Editing a minibinder against a Gp138 domain protein

The target is the bacterial protein annotated as phage protein Gp138 N-terminal domain-containing protein.

Target sequence: MIELSYMIIDEMGTDKDEAGAVMSATAHCEHEENTQCVLHLPPELRPNQCDIKRGARVLGAFDTDNGVGVALVGLEGAFWGYRVNGSKGLSVEKDVKVGGALSVTGDVSGKAGASFVKDVKTKGDFKSPTVSLNTHTHPTPSGTSGAPIPTPTGA

Starting binder sequence: MTNKEVIEKLIEALEPGTPEGPKNVMETVAEAAKEGIISEKDAKLGFRNFYLAYPENREDLEKIMGIKYKDVLQ

Predicted starting complex, target first:
């Protein structure tokens, strides 16, 4: 018998799709904890796109005779959100717009300029090929200047 | 048709993301909500996730559910 039911994810499976995302999970019916089934996860409910884990709630179609089924839509704890968790990373040929913060743990490199409305801060230095903000010098009437001296921000 | 064959057809309809799959799932959700098998709140939650995941189907999904995405955002 195929039953449409609220289901709770018990454990993510081990089978992976071509993107390396887990594509199945074990689950039980919310109204009957002793049920057990293996749910196929459609692409939008896999961990590379969705915050699905133990305790997530889904609507599923469940074959009670064979203990298998398919998750149809994600509910609490199974919200769709774009993630890239594969070894290939992300490549974008067009623009990227970020409405919130951007945090990068590695290097950022670009071949064009950058523009910022607010201050840019670093614990290190800002450098060009020929000039360092921290250590540059310049000519004076009496010779070459010393390196910049930190100015107190004041109070 | 056997239960196994029904499940296999549902899996095929969702892999590799055929155009009919999302619409068929959403029709099932809409009918389940109409029959009281699932709550309207849960149907809207499922619609939100599906709407975001399948941008090519957005107008059809709104028609099937009879709601607009803006009305789900609160």
């Amino acid at each position: 018998m195929i039953e449409l039911s609220y289901m709770i994810i018990d454990e993510m499976g081990t089978d992976k799709d071509e993107a390396g995302a887990v594509m199945s999970a074990t689950a039980h019916c919310e109204h009957e904890e002793n049920t057990q089934c293996v749910l196929h996860l459609p692409p939008e409910l896999r961990p590379n796109q969705c915050d699905i884990k133990r305790g997530a709630r889904v609507l599923g179609a469940f074959d009670t005779d064979n203990g298998v089924g398919v998750a149809l839509v994600g509910l609490e704890g199974a919200f769709w959100g774009y993630r890239v968790n594969g070894s290939k990373g992300l490549s974008v040929e067009k623009d990227v717009k970020v409405g919130g913060a951007l945090s990068v743990t590695g290097d950022v490199s670009g071949k064009a300029g950058a523009s910022f409305v607010k201050d840019v801060k670093t614990k290190g230095d800002f450098k060009s090929p020929t000039v360092s903000l921290n250590t540059h010098t310049h000519p004076t009437p009496s010779g070459t200047s010393g390196a910049p001296i930190p100015t107190p921000t004041g109070a | 048709m056997t239960n196994k064959e029904v499940i296999e057809k549902l899996i095929e309809a969702l892999e590799p993301g055929t155009p009919e799959g999302p619409k068929n799932v959403m029709e099932t959700v809409a009918e389940a909500a109409k029959e009281g098998i699932i709550s309207e709140k849960d149907a809207k939650l499922g619609f939100r996730n599906f709407y975001l995941a399948y941008p090519e189907n957005r107008e059809d999904l709104e028609k099937i559910m009879g709601i607009k995405y803006k009305d789900v955002l609160q």

Every structure described here, and every gain, loss or tie in affinity, is computed rather than measured.

The first step is V25I, which is expected to leave affinity for the target intact. Val25, in the binder's second helix, rests against the target's Leu72, and the slightly larger isoleucine does the same. Elsewhere, binder Ile7 picks up a contact with target Val68. Either branched, nonpolar side chain seems to suit this spot, and the starting design remains the running best.

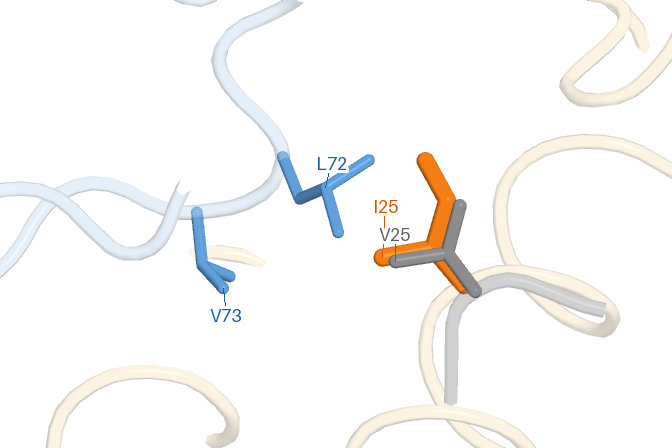
V25I near target Leu72 and Val73, with the old side chain in gray, the new one in orange and target residues in blue. Here and below, any dashes link polar atoms that lie close in one sampled model; some don't hold up in repeat predictions, and the text doesn't count them.

Against the target, the M26E variant is predicted to perform on par with the running best. Binder Met26 only grazes target Val73, and glutamate makes no lasting contact at all. Losing so marginal a contact apparently costs little. Methionine stays.

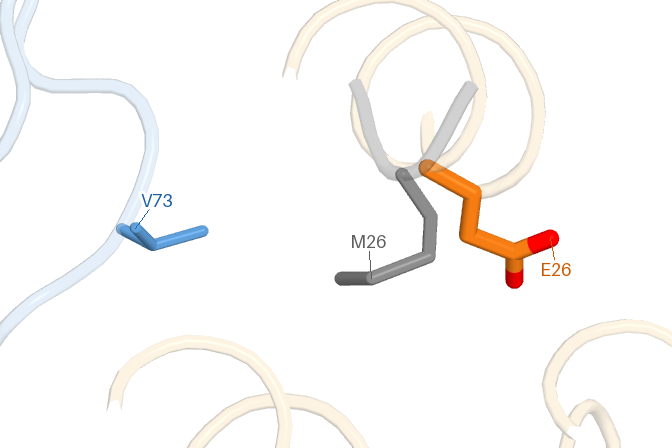
M26E beside target Val73.

After L14I+L45Y+F50H, the predicted affinity is about the same. In the binder's first helix, Ile14 keeps leucine's contact with target Pro42 and adds Val70. In the third helix, Tyr45 still meets target Leu75 and Phe79 but gives up Glu76. Binder Phe50 lies against target Glu44 and Val73, whereas histidine trades that packing for a hydrogen bond to Glu44. Gains and losses may be cancelling, and none of these edits is kept.

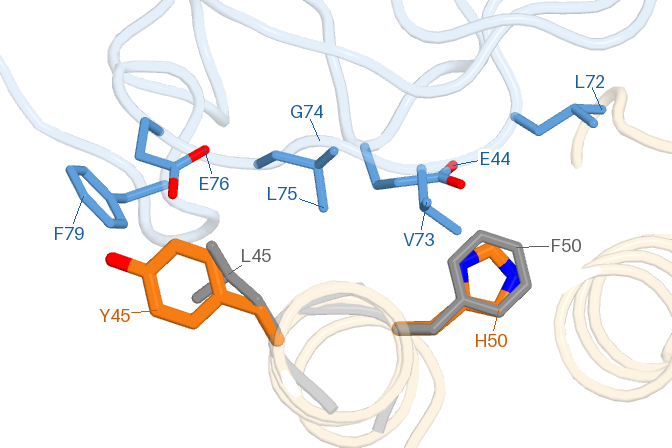
L45Y and F50H among target residues including Glu44, Val73, Leu75, Glu76 and Phe79.

L14A+K41L+A53Q in the binder is expected to lower affinity. The variant cannot be placed reliably on the target, so only the old contacts can guide us. Alanine shortens the side chain that covers target Pro42, while glutamine adds polar bulk where binder Ala53 fits against target Glu44 and Trp80. Binder Lys41 has no stable contact to lose. The first and third edits look the likelier causes, but this step cannot separate them, and all are dropped.

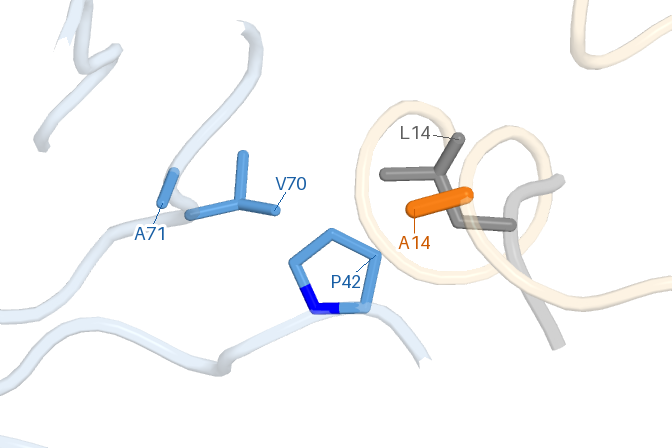
L14A near target Pro42, Val70 and Ala71.

The L14M variant is predicted to perform about as well as the running best. The long, flexible methionine retains target Pro42 and also reaches Val70 and Leu72. This nonpolar patch evidently accepts more than one side chain of leucine's size, though touching more residues need not mean a better design. Leu14 is retained.

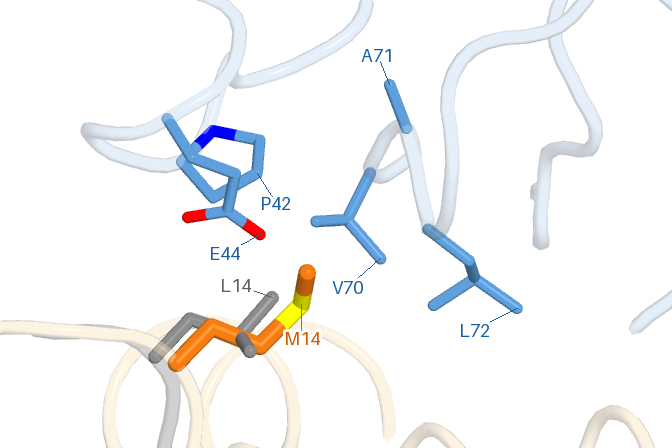
M14 from the L14M edit, with target residues including Pro42, Val70 and Leu72.

After M26V+A53V+Y54K, the predicted affinity is lower, and no dependable bound arrangement emerges. Binder Tyr54, just past the third helix, both lies against target Glu44 and hydrogen-bonds to it. Lysine offers a complementary charge but lacks the ring. Valine may also crowd the space that binder Ala53 occupies beside target Trp80. Position 26 has already tolerated glutamate, so suspicion falls more on the other two, without proof. The running best is unchanged.

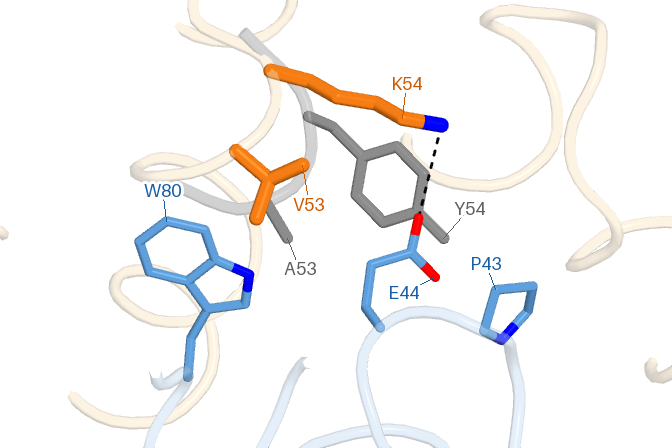
A53V and Y54K near target Pro43, Glu44 and Trp80.

K41H in the binder is expected to make little difference to affinity. Lys41, in the third helix, has no persistent partner on the target, and histidine merely brushes target Glu76. The position seems peripheral, and the edit is not carried forward.

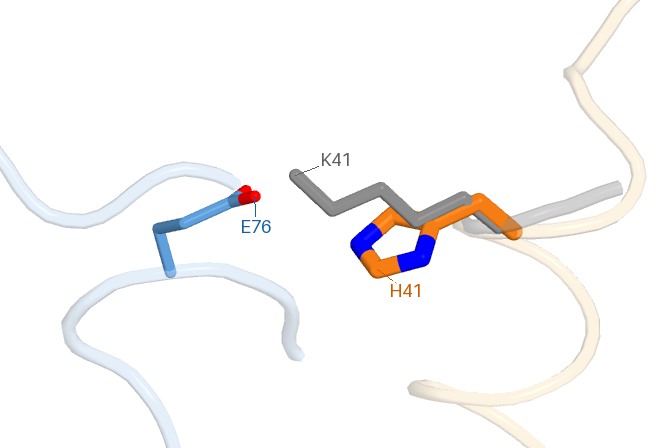
K41H beside target Glu76.

Against the target, E15Q+A32E+I38R is predicted to perform far worse than the running best, with no trustworthy pose. Binder Glu15 forms a salt bridge with target Arg46, hydrogen-bonds to His40 and lies against Pro43. Glutamine has a similar shape but no charge for the salt bridge. The other edits put charges by largely nonpolar surfaces: binder Ala32 skims target Leu4, and binder Ile38 nestles against target Tyr6 and Leu59. Burying a charge without a partner is costly, so any of these edits could contribute. All are discarded.

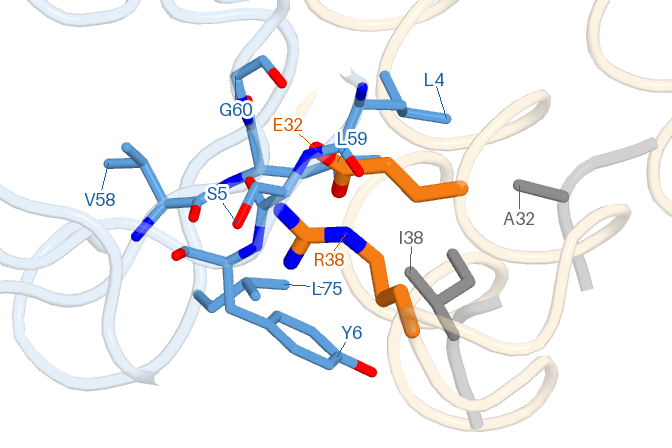
I38R and A32E, with the variant laid onto the earlier design's pose, near target residues including Leu4, Tyr6 and Leu59.

After S39M, the predicted affinity is essentially unchanged. This binder loop residue hydrogen-bonds to target Tyr6 through its backbone, which probably explains why the bond survives a very different side chain. Binder Val29, Asn49 and Phe50 lose some contacts without evident penalty. Serine stays.

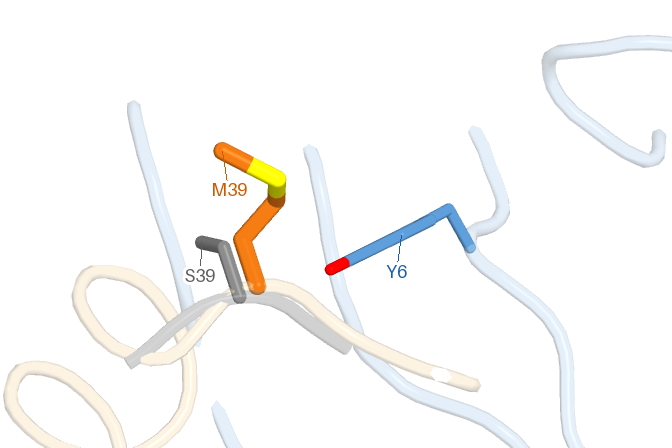
S39M next to target Tyr6.

A32S in the binder is expected to preserve affinity. Like alanine, the small serine only just reaches target Leu4 from the second helix. Contacts of binder Leu10 with target Val70 and binder Val29 with target Val73 disappear, seemingly at little cost. The edit is not kept.

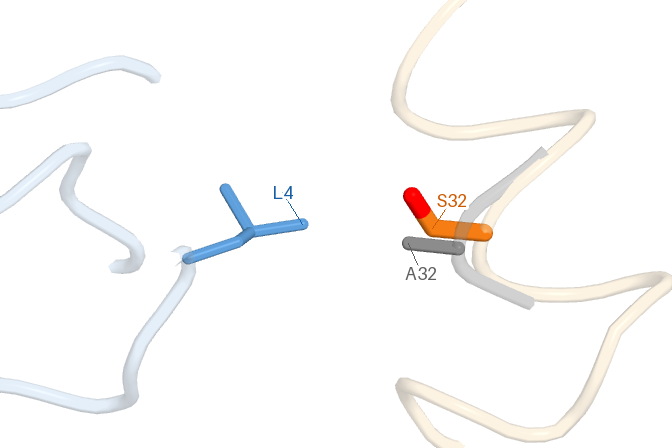
A32S next to target Leu4.

The I11Y+I38K+A53N variant is predicted to perform far worse than the running best, and its position on the target is uncertain. Binder Ile11 sits against target His40 and Val70, where a tyrosine ring may be too large. Lysine again puts a charge at binder position 38, and asparagine again enlarges position 53. These positions recur in unfavorable variants, which is suggestive, but neither has been edited alone. The starting design is still the running best.

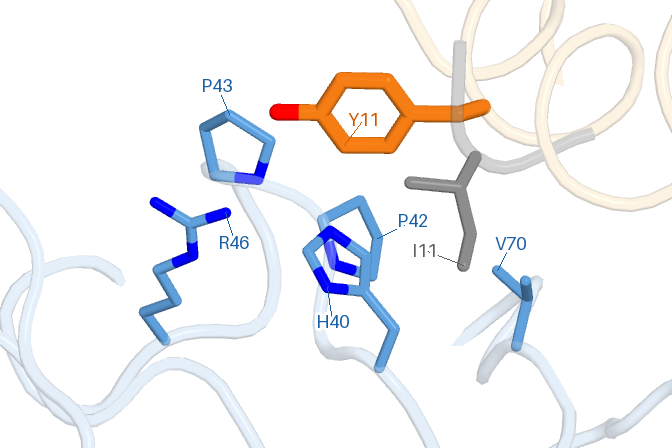
I11Y among target His40, Pro42, Pro43, Arg46 and Val70.

After A32V, the predicted affinity is about level. Valine turns alanine's glancing touch on target Leu4 into proper packing, and binder Lys41 gains a salt bridge with target Glu76. Meanwhile binder Val29 leaves target Val73, and binder Phe50 leaves target Glu44. Position 32 appears indifferent among these small, uncharged residues, and alanine remains.

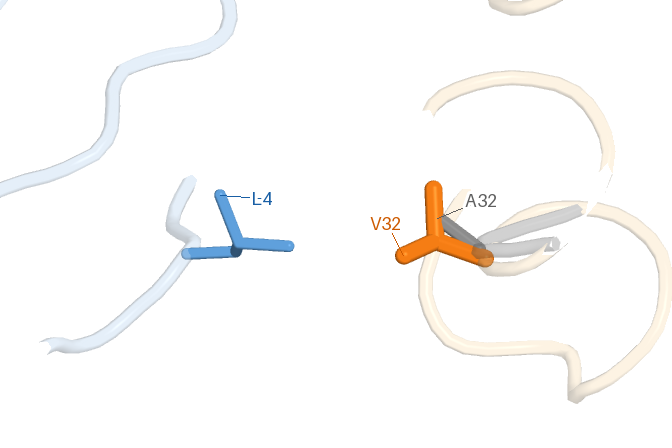
A32V against target Leu4.

L52P in the binder is expected to raise affinity greatly. Leucine and proline both lie against target Trp80, near the end of the binder's third helix. Nearby, binder Asn49 exchanges a hydrogen bond to the Trp80 backbone for one to the Leu75 backbone and settles against target Gly74, while binder Asp42 loses contact with Leu75. Proline restricts the backbone and may reshape the end of the helix, though the contacts alone do not account for so large a gain. This variant becomes the running best.

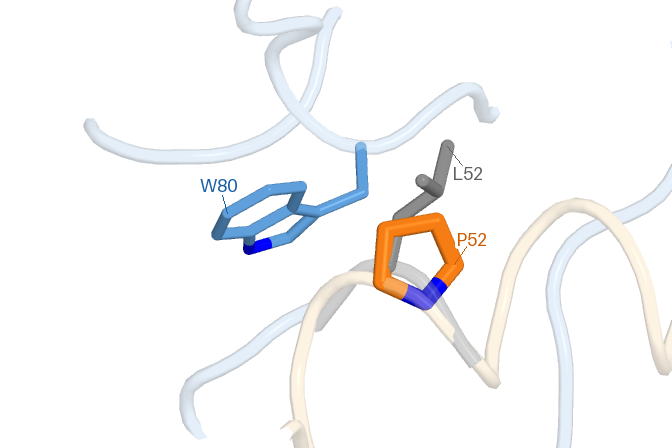
L52P against target Trp80.

Against the target, the E56N variant is predicted to perform far better than the running best. Neither glutamate nor asparagine, in the binder's fourth helix, holds a contact with the target, yet the binder shifts. Its Ile37 moves from target Leu4 to Ile2, adding a hydrogen bond between the two backbones, and its Leu14 reaches target Leu72. Binder Thr28 and Val29 let go of target Leu4 and Val73. The effect is presumably indirect, perhaps through the lost negative charge or altered local backbone preferences. E56N joins L52P in the running best.

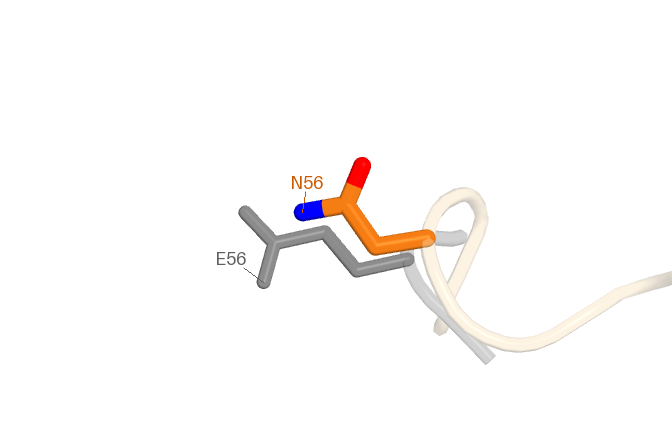
E56N, with the old binder laid onto the new pose and no target residue close enough to be drawn.

After I7T+E15W+D42V, the predicted affinity is much lower, and no convincing complex forms. Threonine puts a smaller, polar group where binder Ile7 packs against target Ile2, Phe62 and Gly69. Tryptophan cannot reproduce binder Glu15's salt bridge to target Arg46. In the shifted pose, binder Asp42 hydrogen-bonds to the backbone of target Leu4, which a valine side chain cannot do. Each loss is plausible as a cause, and all three edits are rejected.

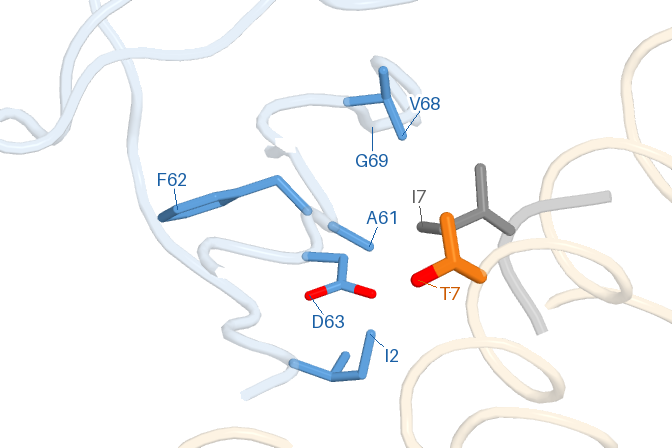
I7T near target residues including Ile2, Phe62 and Gly69.

V29I+R48K+N49T in the binder is expected to raise affinity. Val29 has no regular target contact by now, while isoleucine lightly touches target Leu4 and Leu72. Neither arginine nor lysine at binder position 48 engages the target. Thr49 keeps asparagine's hydrogen bond to target Tyr6 and its packing on Tyr6 and Leu59, with a methyl group that may suit those neighbors. Binder Phe50 also gains target Leu59, and binder Tyr54 gains target Val73. Closer nonpolar packing could explain the improvement, but no single edit can take the credit. All three are kept.

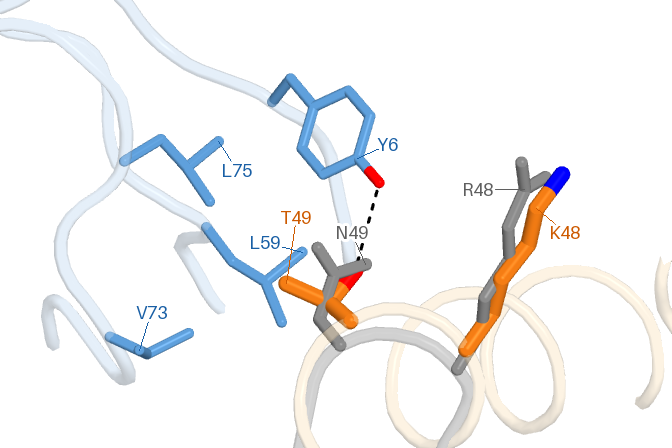
N49T and R48K near target Tyr6, Leu59, Val73 and Leu75.

The overall best design carries V29I+R48K+N49T+L52P+E56N. It is predicted to bind far better than the start, and its interface is modelled with confidence.

Final binder sequence: MTNKEVIEKLIEALEPGTPEGPKNVMETIAEAAKEGIISEKDAKLGFKTFYPAYPNNREDLEKIMGIKYKDVLQ

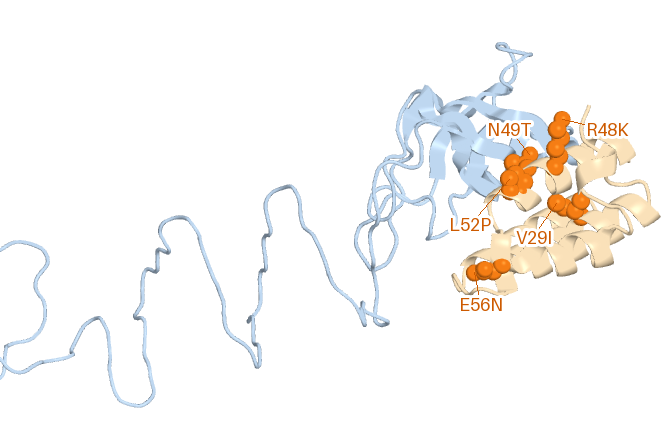
The whole final complex, with the target in pale blue, the binder in pale orange and side chains that differ from the start as orange spheres.

The predictions favor a binder that covers the target's nonpolar strand surface and surrounds it with polar anchors. In the binder's first helix, aliphatic residues at 6, 7, 10, 11 and 14 cover target Ile2, Pro42, Phe62, Val70 and Leu72. Binder Asn3 hydrogen-bonds to target Met1 and Asp63, and an acidic residue at 15 pairs with target His40 and Arg46. Binder Ile37 and Ile38 meet target Ile2 and Leu4, and Asp42 supplies a hydrogen-bond acceptor for the Leu4 backbone. Binder Leu45, a small hydrogen-bonding residue at 49, and aromatic rings at 50 and 54 cover target Tyr6, Leu59, Leu72 and Val73. Proline at 52 and asparagine at 56 have the clearest individual support, although neither is among the final interface contacts.

The predictions argue against removing the charge at binder position 15, adding one at 38 or enlarging Ala53, and more tentatively against shrinking 7 or 14, enlarging 11, or replacing Asp42 or Tyr54. All these cautions come from combined edits, most tested before the pose shifted. The edits tried alone at 14, 25, 26, 32, 39 and 41 bring no predicted benefit, even when they add contacts.